# Mutating an antibody Fv against GldC

The target is the bacterial gliding motility protein GldC: MKQSEIKFTVSLDEEKVPVKLEWEASDSGMEGTKVCNATLLTIWDPNENTTLRIDLWTKDMLVDDMKRFFYENFFTLADTYQRATNDVELSSEIKKFATEFGKKAGILESTKL

The starting Fv, numbered sequentially along VH and along VL, is: VH: EVQLQQSGPELVKPGASVKMSCKASGYLLLFQELHWVKQKPGQGLEWIGYIFLLDGDTKYNEKFKGKATLTSDKSSSTAYMELSSLTSEDSAVYYCARFGLRSYWGQGTLVTVSA VL: DIVMTQSPATLSVTPGDRVSLSCRASQSIGVDLHWYRQKSHESPRLLIKYAAQLDSGIPSRFSGSGSGSDFTLSINSVEPEDVGVYYCQNYVQYPFTFGSGTKLEIK

Structure prediction before any mutation:
Amino acid sequence: MKQSEIKFTVSLDEEKVPVKLEWEASDSGMEGTKVCNATLLTIWDPNENTTLRIDLWTKDMLVDDMKRFFYENFFTLADTYQRATNDVELSSEIKKFATEFGKKAGILESTKL
Amino acid sequence: EVQLQQSGPELVKPGASVKMSCKASGYLLLFQELHWVKQKPGQGLEWIGYIFLLDGDTKYNEKFKGKATLTSDKSSSTAYMELSSLTSEDSAVYYCARFGLRSYWGQGTLVTVSA
Amino acid sequence: DIVMTQSPATLSVTPGDRVSLSCRASQSIGVDLHWYRQKSHESPRLLIKYAAQLDSGIPSRFSGSGSGSDFTLSINSVEPEDVGVYYCQNYVQYPFTFGSGTKLEIK
Repeated sequence: MKQSEIKFTVSLDEEKVPVKLEWEASDSGMEGTKVCNATLLTIWDPNENTTLRIDLWTKDMLVDDMKRFFYENFFTLADTYQRATNDVELSSEIKKFATEFGKKAGILESTKL
Repeated sequence: EVQLQQSGPELVKPGASVKMSCKASGYLLLFQELHWVKQKPGQGLEWIGYIFLLDGDTKYNEKFKGKATLTSDKSSSTAYMELSSLTSEDSAVYYCARFGLRSYWGQGTLVTVSA
Repeated sequence: DIVMTQSPATLSVTPGDRVSLSCRASQSIGVDLHWYRQKSHESPRLLIKYAAQLDSGIPSRFSGSGSGSDFTLSINSVEPEDVGVYYCQNYVQYPFTFGSGTKLEIK
């Protein structure tokens, strides 16, 4: 049995607002600690049969970057869902929504009539 | 930057086997599927299958079951493909690649099967 | 398996021309269609993802359109560096099949 660790370190200012978020993953080929501006940690708790969330972002996370972060997450969630379930149809529906999200959020150009 | 570095060209005889490697560097590709693609000289691209480097989970195109075997070494971020019972139809360039929102391709490994 | 049909097989053009490359899927694939360009002796390079989204670093002269089963890659002003073979890829379900390619040449 091999074990690997993923660690997140949150630095707070005097008002307890995140100003720095760092992460590292041991024994994965990753070089040391990396800086990031946002993470959405989604955890399935098998004892409560529910999803837990830890949502962290720093002062440096721009609104436009947050919009792109969500946009990209919708596509990658759809791919993971398909791999885990083989549900091609619903995965495709998620991607259609993700495209509409990108248009409405100002990431993609909207189609005009 | 993420790079996929593939092993060098192979000249092999019919009936033999060959094992090639694809080493991931930079970004953590261990958490994503690593795909393999065949391209015969002057021809198009064929999907062989994938391996998920972290846990070794695999999926194969039915055309390549029994021909290709995908394995991984997660401690070195390296994937391997072994081709067995080689024939001239196996002469091709073989790519490893990541697909999806971010795409990366290795430089390819040329396999030449010659009597 | 989903069959991806590309046309034309070869396209000979003059620099500055506007061109369109066609890709048709044998069944609906929604927007799960990627376009790649492969230059001579190089690996394929992703150009357009999910039918219409340019990959990072791809010039704005490239565009993609379509959904369902009919897709188009367009170059609004071809440059000499655009020579190569263009492949579309089904990305909706395994096996992730590719089209046979469209070779773009400069006259």

All structures here are computer models, and every effect on binding is predicted from them rather than measured.

Variant 1. VH L28N+F52Y and VL Y50G are applied to the starting design, our initial reference. VH L28 grazes target W23, VH F52 rests against target R83, and VL Y50 lies against target F75 and K95 while hydrogen-bonding to D79. Predicted affinity falls. The model finds no reliable pose, so new contacts are unknown. Losing the tyrosine ring could be costly, but the mutations cannot be judged separately.

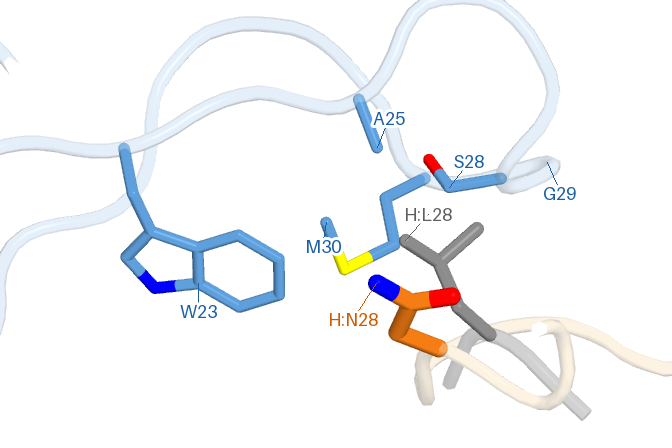
VH L28N near target W23, S28 and M30, with the old side chain gray, the new one orange and target residues blue. Only one of the repeated predictions is pictured each time, with dashes for its possible hydrogen bonds; only those that persist from model to model count as bonds in the text.

Variant 2. VH F52W+L101M and VL Y91F alter the R83 contact, a CDR-H3 leucine touching target E72, and a tyrosine skimming target D79 and K95. The combination underperforms in silico and has no dependable pose. Even substitutions that keep a side chain aromatic or hydrophobic change its shape, which may matter here.

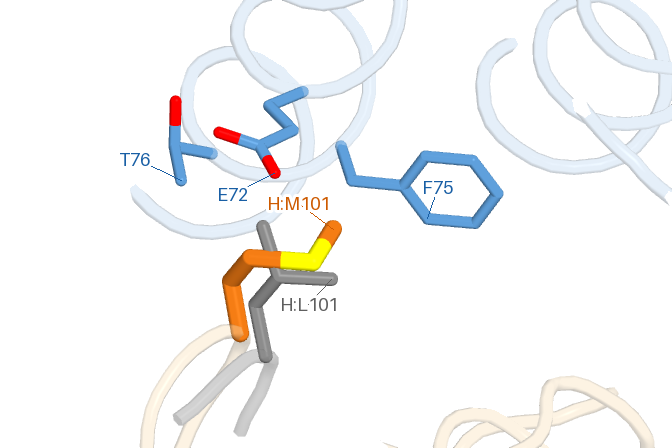
VH L101M beside target E72, F75 and T76.

Variant 3. VH F52W is paired with VL G30L+Q53K. Besides the phenylalanine on R83, this replaces a glycine just reaching target S92 and a glutamine that hydrogen-bonds to target Y71 and touches L108. The variant scores below the reference, its placement uncertain. Lysine may be unable to reproduce the glutamine's hydrogen bond, though either other mutation could be responsible.

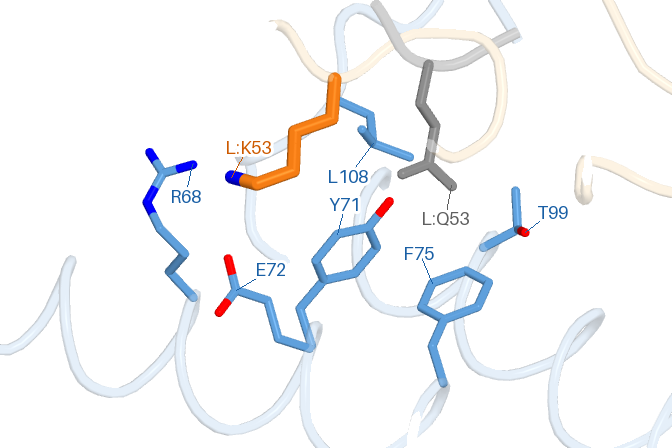
VL Q53K among target Y71, F75, T99 and L108.

Variant 4. VH F52N alone exchanges the CDR-H2 ring lying against target R83 for a small amide. It is predicted to weaken binding, and no trustworthy pose emerges. Aromatic faces pair well with arginine, so asparagine plausibly gives up a useful contact.

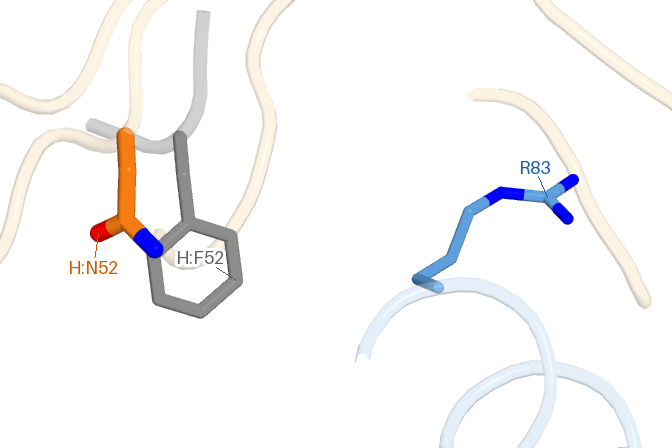
VH F52N next to target R83.

Variant 5. VH Y50R+L101G and VL Y50W change a tyrosine brushing target R83, the leucine on target E72, and the tyrosine on target F75 and K95. Predicted affinity drops, with no settled pose to inspect. Repulsion between arginines, a missing leucine side chain and an oversized indole are all possible causes.

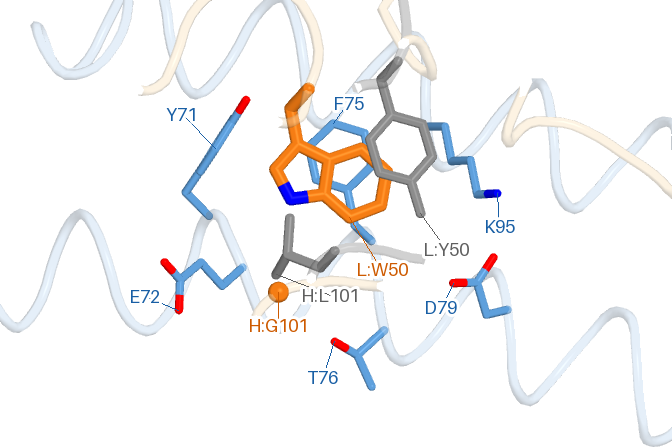
VL Y50W and VH L101G with target E72, F75, D79 and K95.

Variant 6. VH Y50L+L101V puts smaller aliphatic side chains at the positions beside target R83 and E72. The pair scores below the reference and cannot be placed with confidence. Valine may fall short of the surface leucine reaches, but its effect is not isolated.

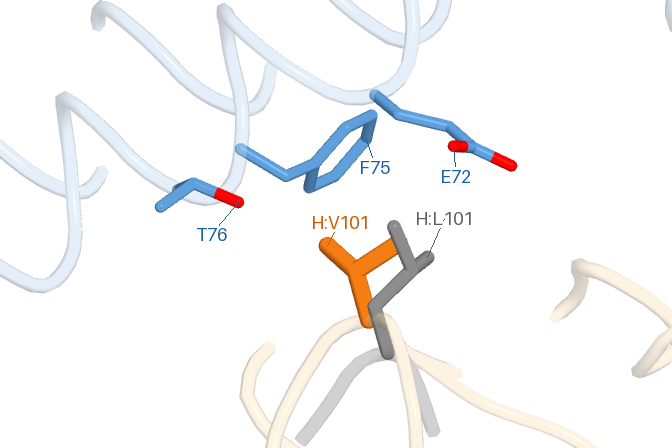
VH L101V facing target E72, F75 and T76.

Variant 7. VH F52W, now by itself, enlarges the ring against target R83. It underperforms in silico, again without a credible pose. Since asparagine also does worse, this starting pose may need phenylalanine's particular size and shape. Tryptophan could also account for the results of variants 2 and 3.

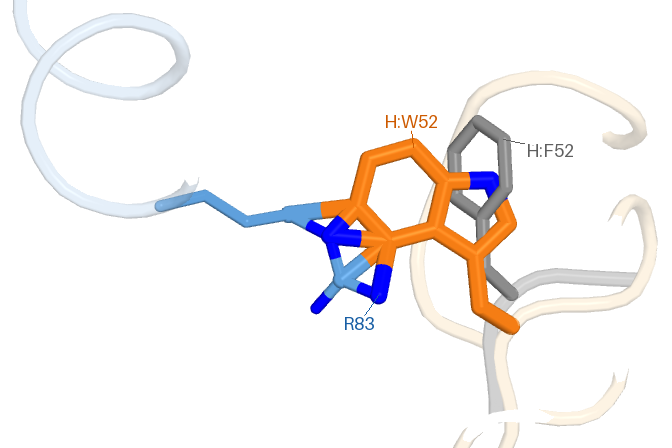
VH F52W next to target R83.

Variant 8. VH L101R and VL Q93M replace the leucine on target E72 and a CDR-L3 glutamine against target V88. Together they are predicted to weaken binding. Arginine near glutamate and methionine near valine sound complementary, but the pose is too uncertain to show either pairing or explain the loss.

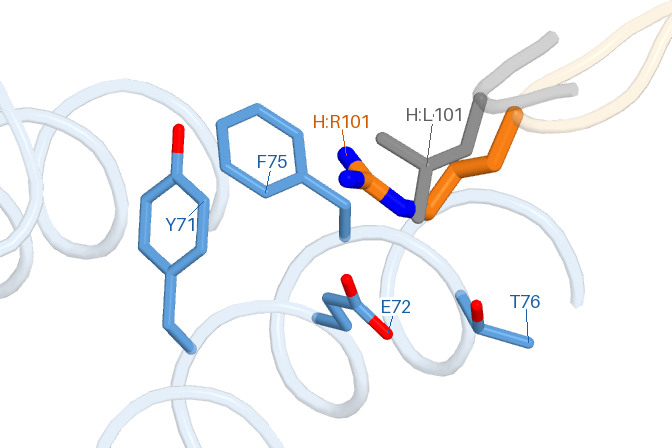
VH L101R near target Y71, E72 and F75.

Variant 9. VL G30W+D32Q+Y50A changes the glycine near target S92, an aspartate salt-bridged to target K95, and the tyrosine against F75 and K95. Predicted affinity falls, and the model offers no firm pose. Removing the charge and the ring together may leave K95 poorly supported.

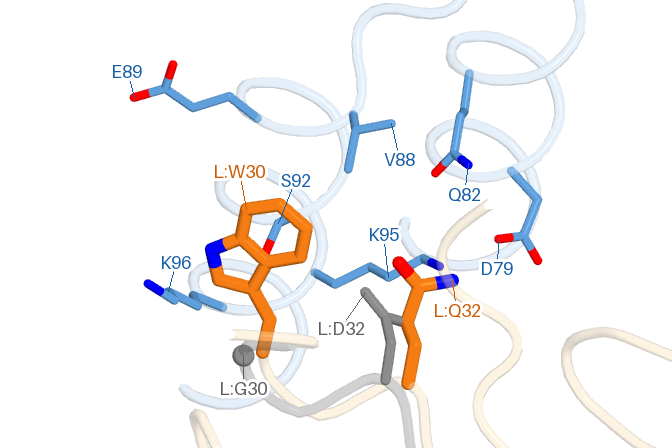
VL D32Q and G30W, laid onto the earlier design's pose, near target D79, V88, S92 and K95.

Variant 10. VL V31I lengthens a CDR-L1 side chain that only grazes target K95 and T99. It outperforms the reference in silico and takes its place. I31 sits against target K95 and K96, probably exploiting the hydrocarbon stems of these lysines. The pose also shifts: VH L30 leaves target S28, VH L30 and F31 meet target M30, and VH L54 reaches S28. Some of the benefit may therefore arise far from the added carbon.

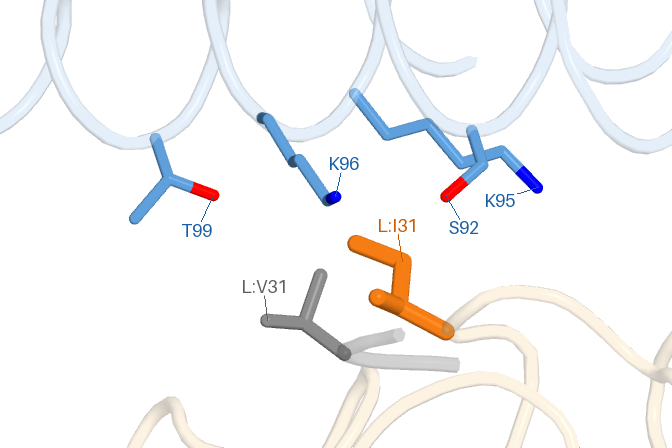
VL V31I beside target K95, K96 and T99.

Variant 11. VL G30Y+D32S is built on V31I. The glycine has marginal contact with target V88 and S92, while the aspartate bridges to target K95 but also lies near the like-charged D79. Predicted affinity rises, making this the reference. Y30 covers target V88, E89 and S92, and S32 only brushes K95. Added ring contact and relief of repulsion may outweigh the lost salt bridge, though their shares are unknown. VH F31 and K74 lose touch with target M30 and G29, respectively.

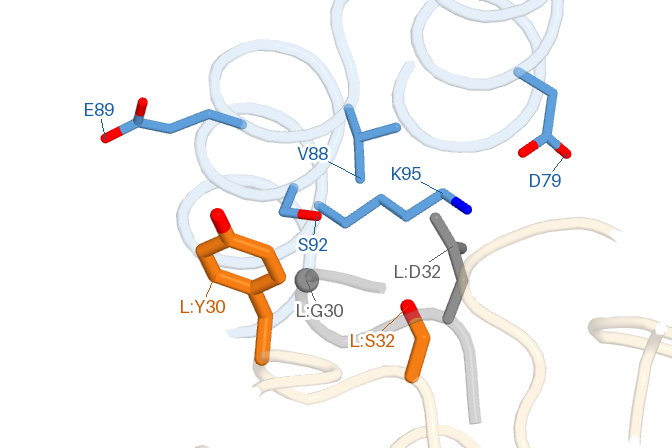
VL G30Y and D32S with target D79, V88, E89, S92 and K95.

Variant 12. VH L30I+R102K and VL A52E come next. VH L30 rests on target G29 and M30, VH R102 bridges to target E72 but sits near the positive R68, and VL A52 has no persistent contact. The set is predicted to strengthen binding and is carried forward. I30 keeps the same partners, K102 retains the bridge without the close approach to R68, and E52 touches target T99 and forms a salt bridge with K103. VH F31 also regains target M30. Better charge matching is a likely contributor, but no single mutation can claim the gain.

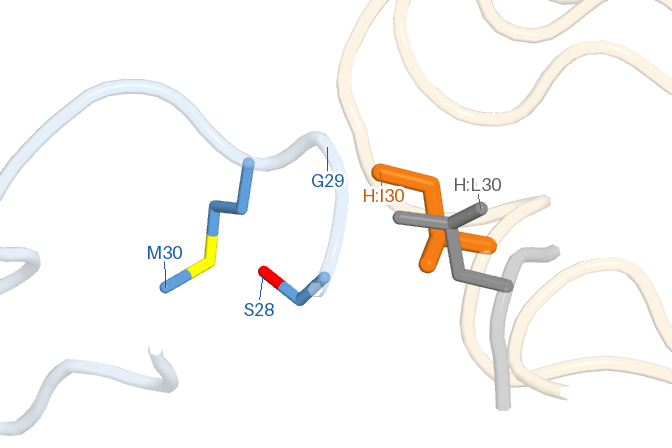
VH L30I against target S28, G29 and M30.

Variant 13. VL Y50H shrinks the CDR-L2 ring lying against target F75 and K95. Predicted affinity falls sharply. Histidine keeps F75 but misses K95. Elsewhere, VH K102 loses its bridge to target E72, VH L101 leaves target Y71 and VL Y30 leaves target V88, although VH I30 gains target S28. Tyrosine seems to brace the wider interface, consistent with the poor showing of the combinations carrying glycine, tryptophan or alanine here.

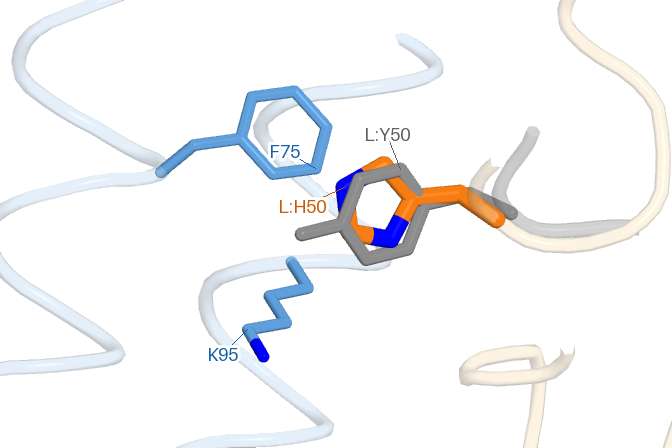
VL Y50H with target F75 and K95.

Variant 14. VH Y27R and VL Y30G+S32A replace a tyrosine against target M30 and K34, the tyrosine covering target V88, E89 and S92, and the serine skimming target K95. This variant scores far below the reference. None of the new residues holds a lasting contact, and VH I30, F31 and L54 lose their contacts with target M30 or S28. VH Y50 and F52 now meet target R83, and VL Q93 meets V88, apparently without compensating. Removing rings from separate patches probably loosens the fit.

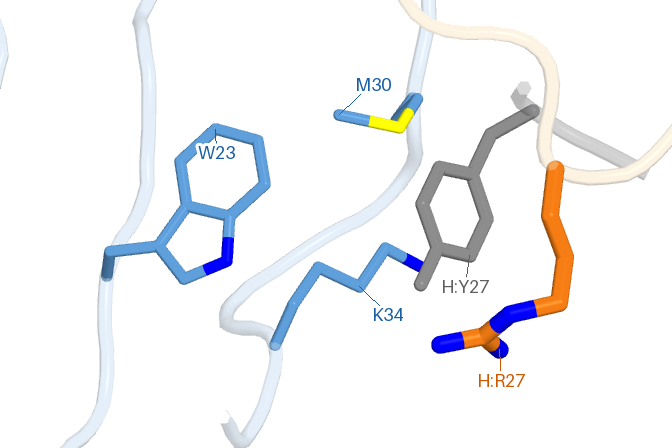
VH Y27R near target W23, M30 and K34.

Variant 15. VL E52D shortens the glutamate that touches target T99 and bridges to K103. Predicted affinity is essentially unchanged, and the reference keeps glutamate. Aspartate preserves the salt bridge but loses T99, suggesting that charge matters more than length here.

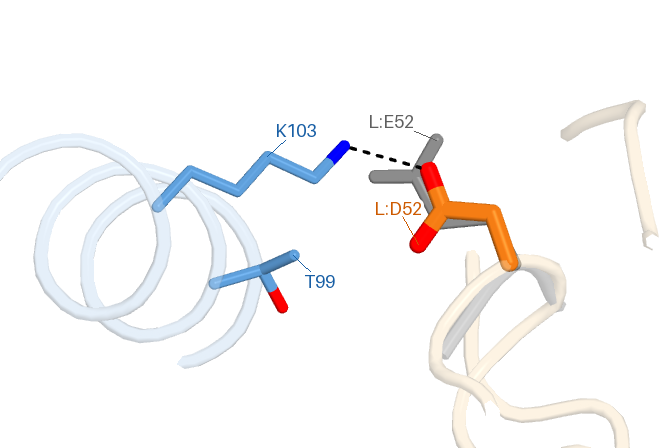
VL E52D beside target T99 and K103.

The best design is variant 12, carrying VH L30I+R102K and VL G30Y+V31I+D32S+A52E. It far outperforms the start in silico, with a confidently modelled interface.

Its sequence is: VH: EVQLQQSGPELVKPGASVKMSCKASGYLLIFQELHWVKQKPGQGLEWIGYIFLLDGDTKYNEKFKGKATLTSDKSSSTAYMELSSLTSEDSAVYYCARFGLKSYWGQGTLVTVSA VL: DIVMTQSPATLSVTPGDRVSLSCRASQSIYISLHWYRQKSHESPRLLIKYAEQLDSGIPSRFSGSGSGSDFTLSINSVEPEDVGVYYCQNYVQYPFTFGSGTKLEIK

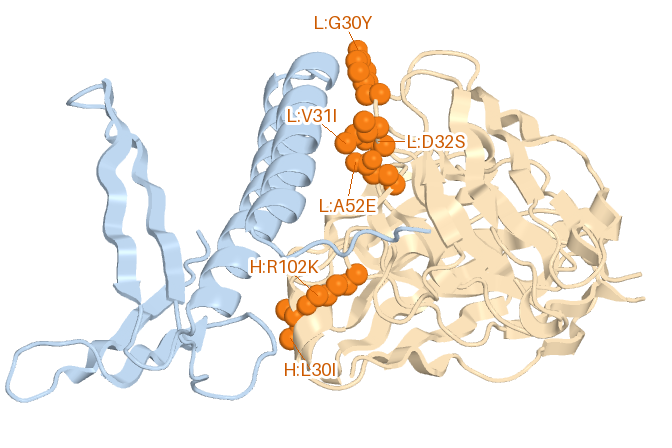
The final complex, with GldC pale blue, the Fv pale orange and side chains differing from the start as orange spheres.

Against GldC, the predictions favor aromatic and aliphatic side chains along the target's helices: tyrosine at VL 50 for F75 and K95, isoleucine at VL 31 for K95 and K96, tyrosine at VL 30 for V88, E89 and S92, and leucine at VH 101 for Y71, E72 and F75. VH Y27, I30, F31 and L54 cover the target's S28–K34 loop and neighboring W23. Evidence for individual residues is firmest for VL I31 and Y50, which were tested singly.

Polar partners complete the modelled interface: VH K102 for target E72, VH E33 for target R83, either acid at VL 52 for target K103, and VL Q53 hydrogen-bonding to target Y71 and T99. The predictions argue against shrinking VL Y50, stripping the other contacting tyrosines together, or putting asparagine or tryptophan at VH 52, at least in the starting pose. They also suggest avoiding salt bridges that bring like charges together, as can happen near target D79 and R68.